# Nanobody design against a Companilactobacillus DUF1828 domain-containing protein

Target sequence: MTSIANDKKKRESKMDNDSYLTFPFEMGTLKEIKIRKIISGDQISLTDDGKVVRELILAGIGLNQVQECATKFGVDFDNQTLTITTDIDHVKMAKDKILQTMLLLATR

Starting nanobody, numbered sequentially along the chain: QVQLVESGGGLVRTGGSLRLSCAASGSIDSYDNFKWYRQAPGLQREWIATIVEDDFTVYASSVEGRFTGSRENEETVYLYLNNLEPEDTAVYYCEVFLPRTEERYWGQGTQVTVSS

Predicted starting complex, target first:
């Protein structure tokens, strides 16, 4: 609690503008991939808010393909949204897992 | 196997500044997180910062606003100590956590002494 809460407090004004992780990968109509970072106590959740999934569906990727790929990387797929929940020690690995899920699906 | 070497400690007057360095060697990559701790004589070791990425560092309240952590590359992190007070006198330790194996490695520490 204290470490994550302290970081959020220290970066309050910046975190409001930088609560997203941005990657220079185009996907459908998206010029870049944005992953929303949600901090709750000691938990950190990374999610596409369904926006990358929507582009994948529009490109012809089926929901069962998204689920299969998400399961492979340990990413939750629910309500047409990709989410992975982690902690500060594992957040960089979680970031790569959710990004890898998106990129692998995009190259199918 | 990871080895950590802290450096940059020394004697400084109240209000002064120092830059500590932690250099890692061995099997380390971009997923590994660096943390700074300190231990004053007779006290328990205190966590003071976790450096995740260049722009994502978390601080203990006792040092927030005065200390700044940064990561130069996968193997090297810095801790900038500003506006130092005698209460900051301690041995400062670097730790790295390897999330893929759940391993932790510590350095030997570097002494910081703040005189009045």
């Amino acid at each position: 609690m204290t470490s994550i809460a302290n970081d959020k407090k220290k970066r309050e004004s910046k975190m409001d503008n930088d609560s997203y992780l941005t990657f220079p990968f185009e996907m459908g109509t998206l010029k870049e991939i944005k992953i929303r970072k949600i901090i709750s106590g000691d938990q950190i959740s990374l999610t596409d808010d369904g926006k990358v999934v929507r582009e994948l569906i529009l490109a012809g990727i089926g929901l069962n393909q998204v689920q299969e790929c998400a399961t492979k990387f340990g990413v939750d797929f629910d309500n047409q949204t990709l989410t992975i929940t982690t902690d500060i020690d594992h957040v960089k690995m979680a970031k790569d897992k959710i990004l890898q899920t998106m990129l692998l699906l995009a190259t199918r | 196997q990871v080895q950590l070497v802290e450096s940059g400690g020394g004697l400084v007057r109240t209000g002064g500044s120092l830059r500590l360095s932690c250099a890692a060697s061995g099997s380390i990559d971009s997923y590994d997180n660096f943390k700074w701790y300190r231990q004053a004589p007779g006290l328990q070791r205190e966590w003071i910062a976790t450096i995740v990425e260049d722009d994502f560092t978390v601080y203990a309240s006792s040092v927030e606003g005065r200390f700044t952590g940064s990561r130069e590359n996968e193997e090297t992190v810095y801790l900038y100590l500003n506006n130092l007070e005698p209460e900051d006198t301690a041995v400062y330790y670097c730790e790295v956590f390897l999330p893929r194996t759940e391993e932790r490695y510590w350095g030997q520490g570097t002494q910081v002494t703040v005189s009045s």

All structures and effects on binding here are computational judgements of a predicted interface, not measurements.

## CDR1 and CDR2 at the target's helix and strands

The first candidate, Y31W/E53G/V58S, came out far ahead of the starting design in the prediction. In CDR1, Y31 had lain against target K92, M93 and D96, hydrogen-bonding to the last. In a shifted pose, W31 reached the target's hydrophobic L21, F23 and V91, along with K92 and K95, a surface that plausibly suits a larger ring. In CDR2, G53 gave up the glutamate's salt bridge to target K95, while S58 kept only the contact with target I88. Binder D29 and D32 gained salt bridges to target K92, although some backbone hydrogen bonds were lost. No single edit could be credited, and all three entered the baseline.

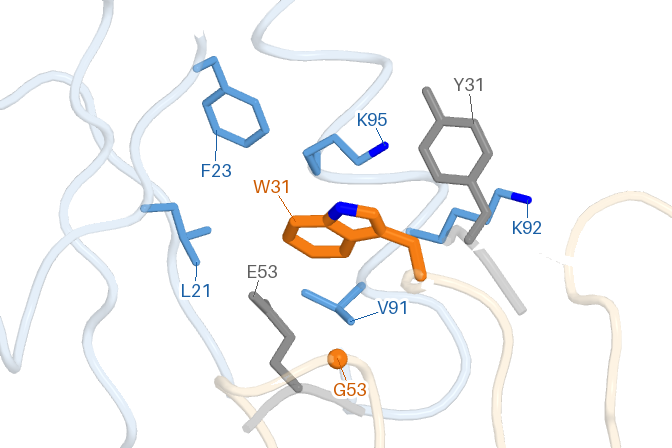
Y31W/E53G near target L21, F23, V91, K92 and K95, with the old binder overlaid on the new pose (old side chains gray, new orange, target blue). In every panel, a dashed line is a polar contact in that particular model; the text goes by what most predictions agree on, which may be fewer bonds.

N33L/L98Q/R100T, spanning CDR1 and CDR3, fell far behind this baseline in the prediction. Binder N33 had hydrogen-bonded to the backbone of target D89, R100 had rested on target M93, and L98 had no stable partner. The candidate could not be placed reliably, possibly because a leucine side chain cannot supply that hydrogen bond.

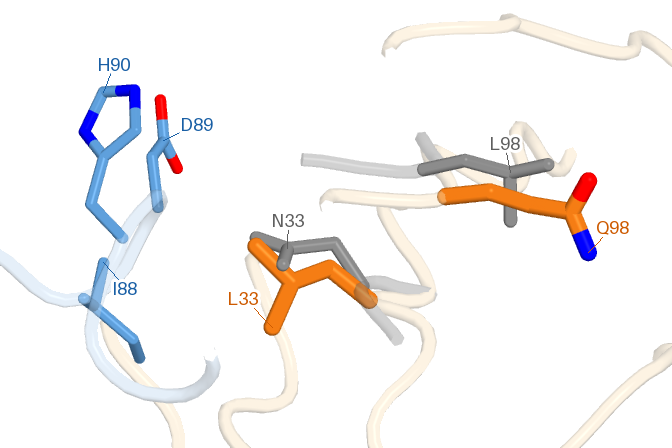
N33L/L98Q overlaid on the earlier pose, near target I88, D89 and H90.

D29P/V52I/F56P was predicted to be severely damaging. In the baseline, D29 of CDR1 paired with target K92, while in CDR2 V52 touched target I88 and V91 and F56 nestled among target L21, K37, I44, I88 and V91. No dependable complex emerged. The prolines removed a charge and a ring, and may also have distorted the loops.

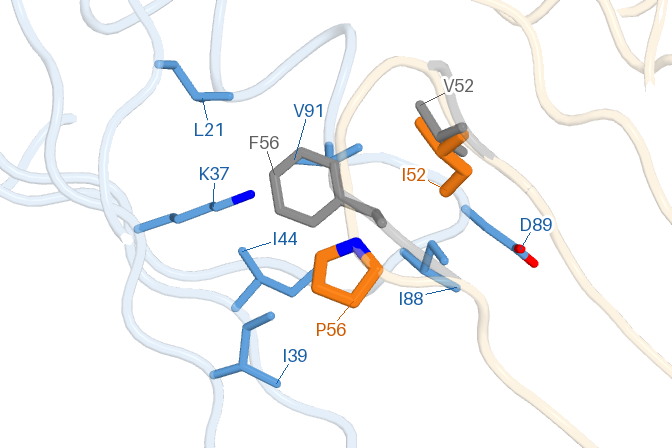
F56P/V52I on the earlier pose, beside target L21, K37, I44, I88 and V91.

With W31D/F97K, in CDR1 and CDR3, the nanobody underperformed badly in silico, and its placement was uncertain. F97 had only grazed target D89, so the likelier cause was the small, charged aspartate replacing a ring that had covered target L21, F23 and V91.

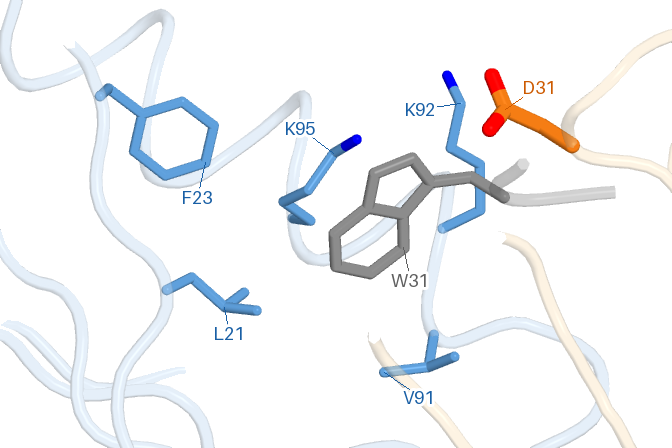
W31D with target L21, F23, V91, K92 and K95.

## Polar contacts at target K37 and D89

D55F/F97W finished far behind in the prediction. In CDR2, D55 had held target K37 through a salt bridge and a backbone hydrogen bond. Phenylalanine cannot pair with that charge, which may explain the result, but without a trustworthy pose the extra bulk at binder position 97 could not be ruled out.

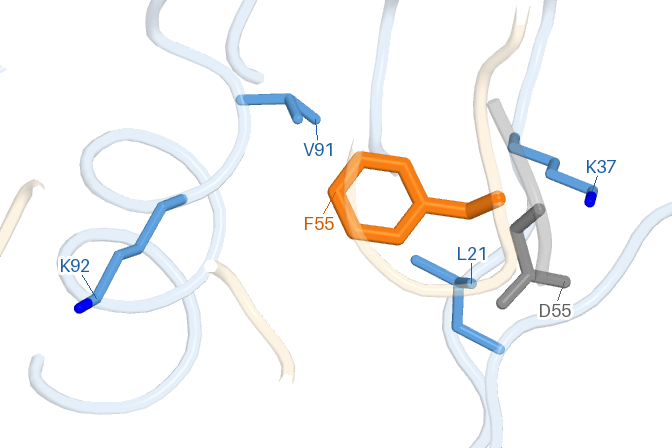
D55F on the earlier pose, near target L21, K37, V91 and K92.

T57I/F97R/P99G underperformed the baseline in silico. CDR2 position 57 skimmed target I88 both before and after. In CDR3, R97 found no lasting partner, G99 kept little of the proline's contact with target K92, and R100 left target M93. Binder N33 still hydrogen-bonded to target D89, but no longer to its backbone. Exchanging rigid proline for flexible glycine may have loosened CDR3.

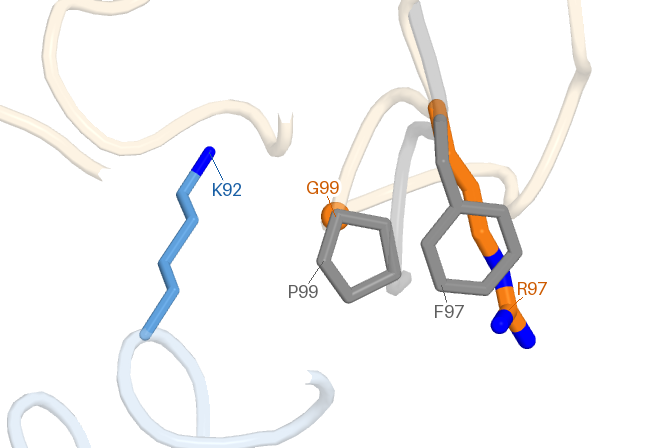
P99G/F97R and target K92, with the old binder overlaid on the new pose.

For the CDR1 pair W31D/N33L, the predicted damage was large, and no binding mode could be assigned with confidence. The candidate lacked both the ring that had met target L21 and F23 and the amide that had bonded to target D89. Either loss could have mattered, as neither edit was tried alone.

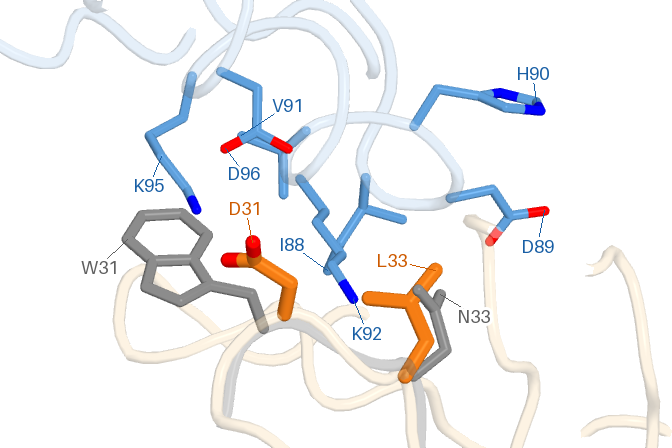
W31D/N33L on the earlier pose, near target D89, V91, K92 and K95.

N33R/T50I came out well behind in the prediction, with no reliable pose. Binder N33 had fitted against target D89, and T50 of CDR2 against the neighbouring I88. Arginine might seem a natural partner for aspartate, but the existing bond was to the backbone, and the larger side chains may have crowded this spot.

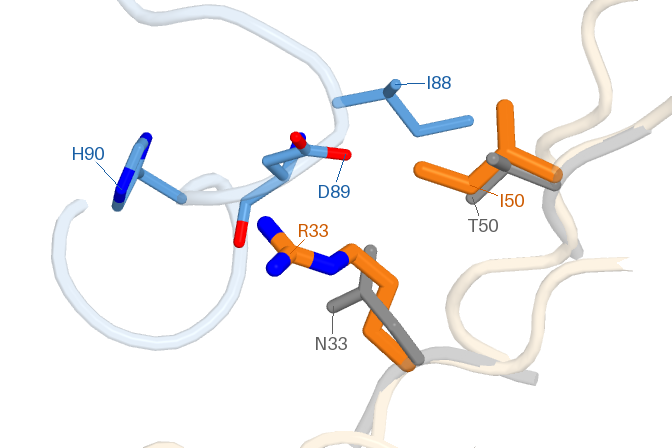
N33R/T50I on the earlier pose, beside target I88, D89 and H90.

## CDR3 over target K92 and M93

T57Q/R100I was predicted to be advantageous. Q57, like the threonine before it, only brushed target I88. Where R100 had leaned on target M93 alone, I100 lay against both K92 and M93. A branched hydrophobic side chain plausibly suits methionine and the aliphatic stem of lysine, although the two edits were not separated. Both were carried into the new baseline.

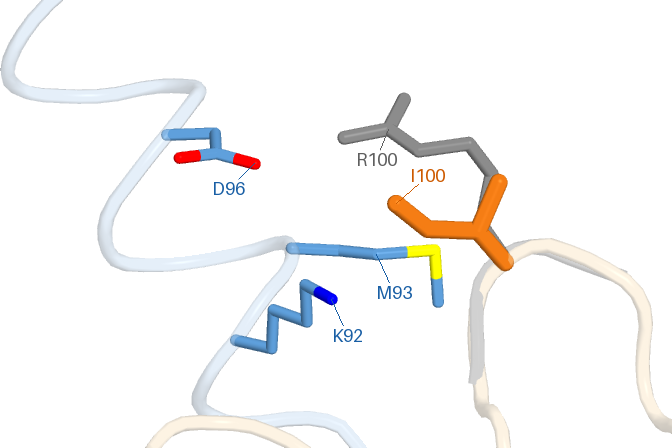
R100I with target K92, M93 and D96.

At the same positions, Q57L/I100M strongly underperformed that baseline in silico. The pose shifted, L57 stayed at the margin of target I88, and M100 made only glancing contact with target K92 and M93. Hydrophobicity alone was apparently not enough: the shape of isoleucine, the polarity of glutamine or both may have mattered.

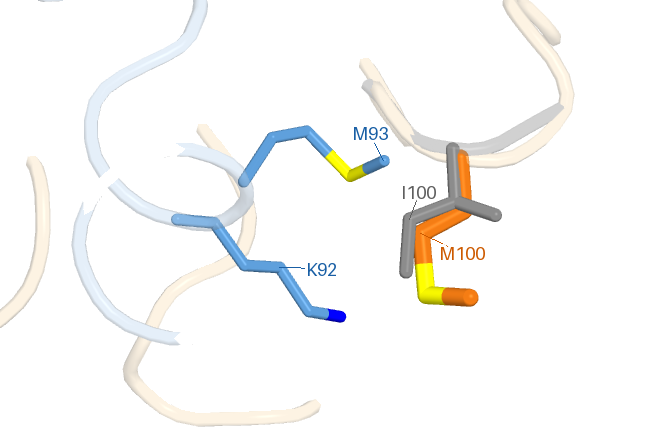
I100M near target K92 and M93, with the old binder overlaid on the new pose.

## The hydrophobic patch and its charged rim

The prediction put F56I/F97N far behind. I56 still reached target K37 and I88, but lost the ring's contacts with L21, I44 and V91, and N97 had no consistent partner. Binder D55 also lost its contact with target L21 and its backbone hydrogen bond to K37. This suggested that F56 both filled the patch and helped position its neighbour.

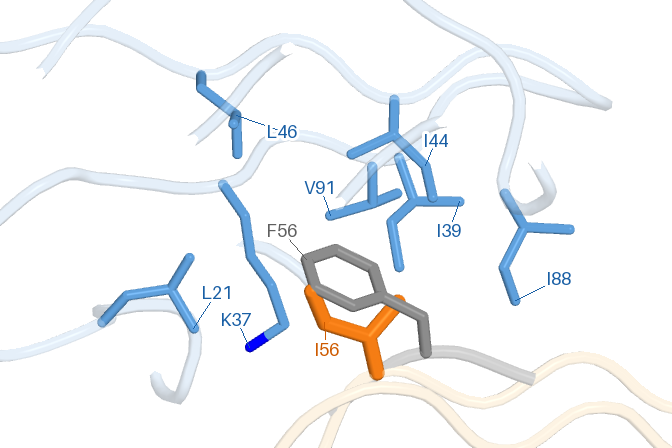
F56I among target L21, K37, I44, I88 and V91.

D32E/D55Q, in CDR1 and CDR2, was predicted to be highly damaging. The aspartates had formed salt bridges with target K92 and K37, respectively. Glutamate kept the charge on a longer arm, whereas glutamine removed it. Either could have upset a pairing, but the modelled complex was too uncertain to tell.

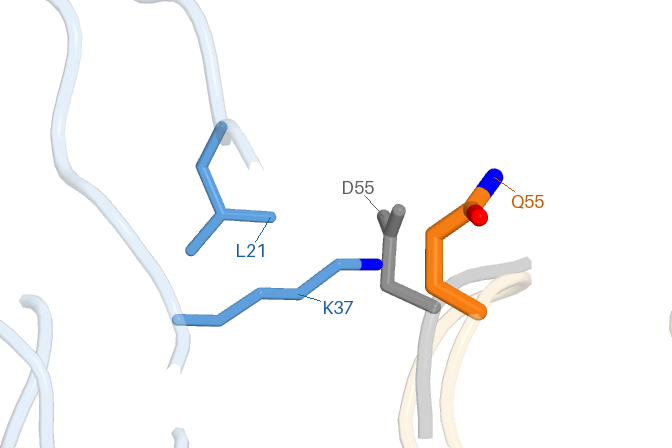
D55Q on the earlier pose, next to target L21 and K37.

In CDR2, D55H/F56K underperformed by a wide margin in silico and gave no credible pose. The edits removed the acidic partner of target K37 and put a positive charge where a ring had lain against that lysine and its hydrophobic neighbours. Repulsion and lost packing were both plausible causes.

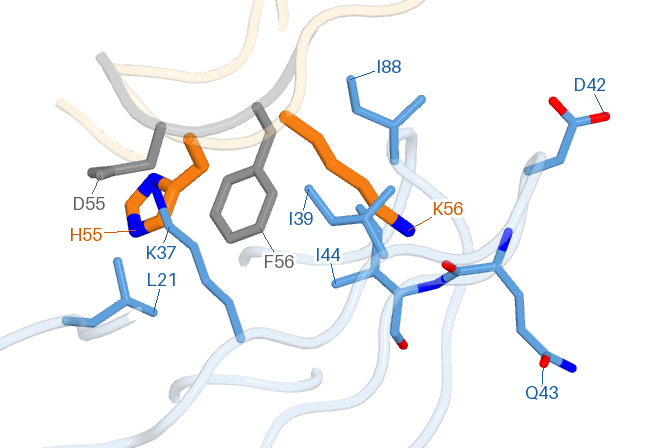
F56K/D55H on the earlier pose, near target L21, K37, I44 and I88.

W31L/T50Y trailed far behind in the prediction. L31 held none of the tryptophan's contacts, while Y50 remained on target I88. The pose shifted and made new contacts, including a salt bridge from binder D55 to target K95, but binder D29 lost target K92 and binder V52 lost target V91. Leucine may have been too small for its site, or tyrosine too large for its own.

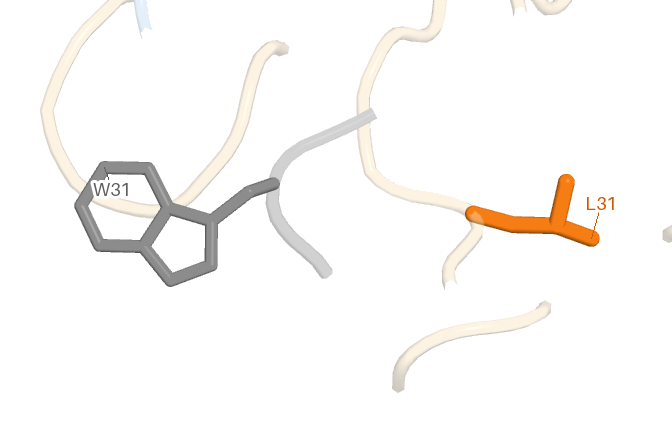
W31L, with the old binder overlaid on the new pose.

W31Y/F56Y/S58T was predicted to do heavy damage, and its position on the target was unresolved. Binder positions 31 and 56 stayed aromatic, but each now carried a hydroxyl that may have been unwelcome near target L21 and V91. T58 also added bulk where serine had met target I88.

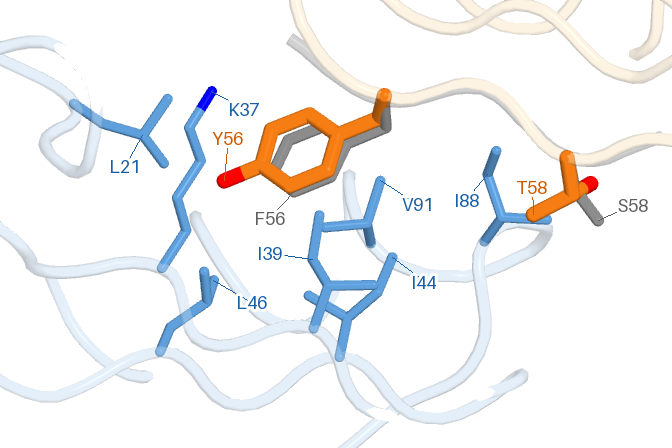
F56Y/S58T on the earlier pose, beside target L21, K37, I44, I88 and V91.

S58K/F97V was predicted to be tolerated, finishing about level with the baseline. K58 kept the contact with target I88 and added a salt bridge to target D42. V97 lost the faint contact with target D89, and binder I100 slipped off target K92. These changes may have been minor or may have cancelled out, and the edits were not kept.

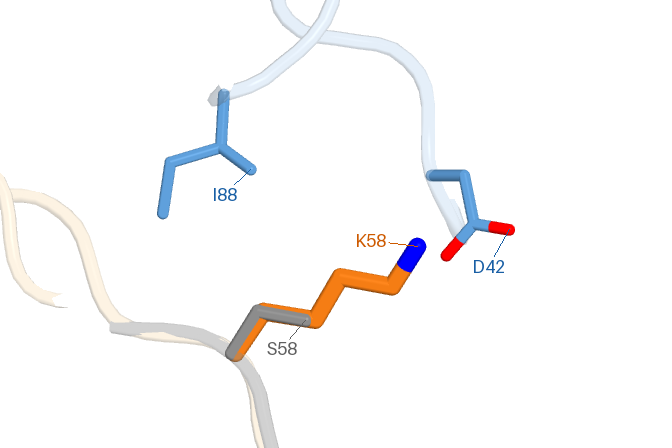
S58K near target D42 and I88, with the old binder overlaid on the new pose.

## The whole interface

The best design carried Y31W/E53G/T57Q/V58S/R100I. It far outperformed the starting nanobody in silico, and its interface was predicted with confidence.

Final sequence: QVQLVESGGGLVRTGGSLRLSCAASGSIDSWDNFKWYRQAPGLQREWIATIVGDDFQSYASSVEGRFTGSRENEETVYLYLNNLEPEDTAVYYCEVFLPITEERYWGQGTQVTVSS

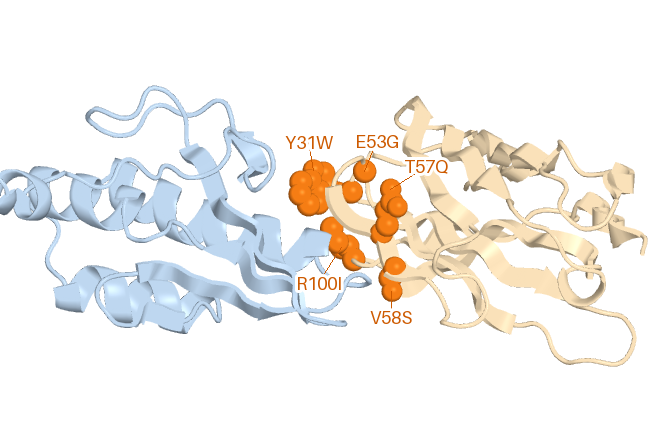
The final complex, with the target pale blue, the binder pale orange and side chains that differ from the start as orange spheres.

The predictions favored a binder that covered the target's hydrophobic L21, F23, I44, I88 and V91 with tryptophan at position 31 and phenylalanine at 56, supported by the compact T50 and V52. Around this core they favored complementary polar groups: binder D29 and D32 for target K92, binder D55 for target K37, and binder N33 and K35 for target D89. In CDR3 they favored P99 and the branched I100 over the target's K92 and M93. Binder positions 58 and 97 accepted lysine and valine together.

The changes to avoid, by these predictions, were shrinking, charging or hydroxylating the rings at binder positions 31 and 56, removing the acids that faced target lysines, enlarging residues 33 and 50, and replacing P99 with glycine. Because every candidate combined edits, these preferences remained inferences about individual positions.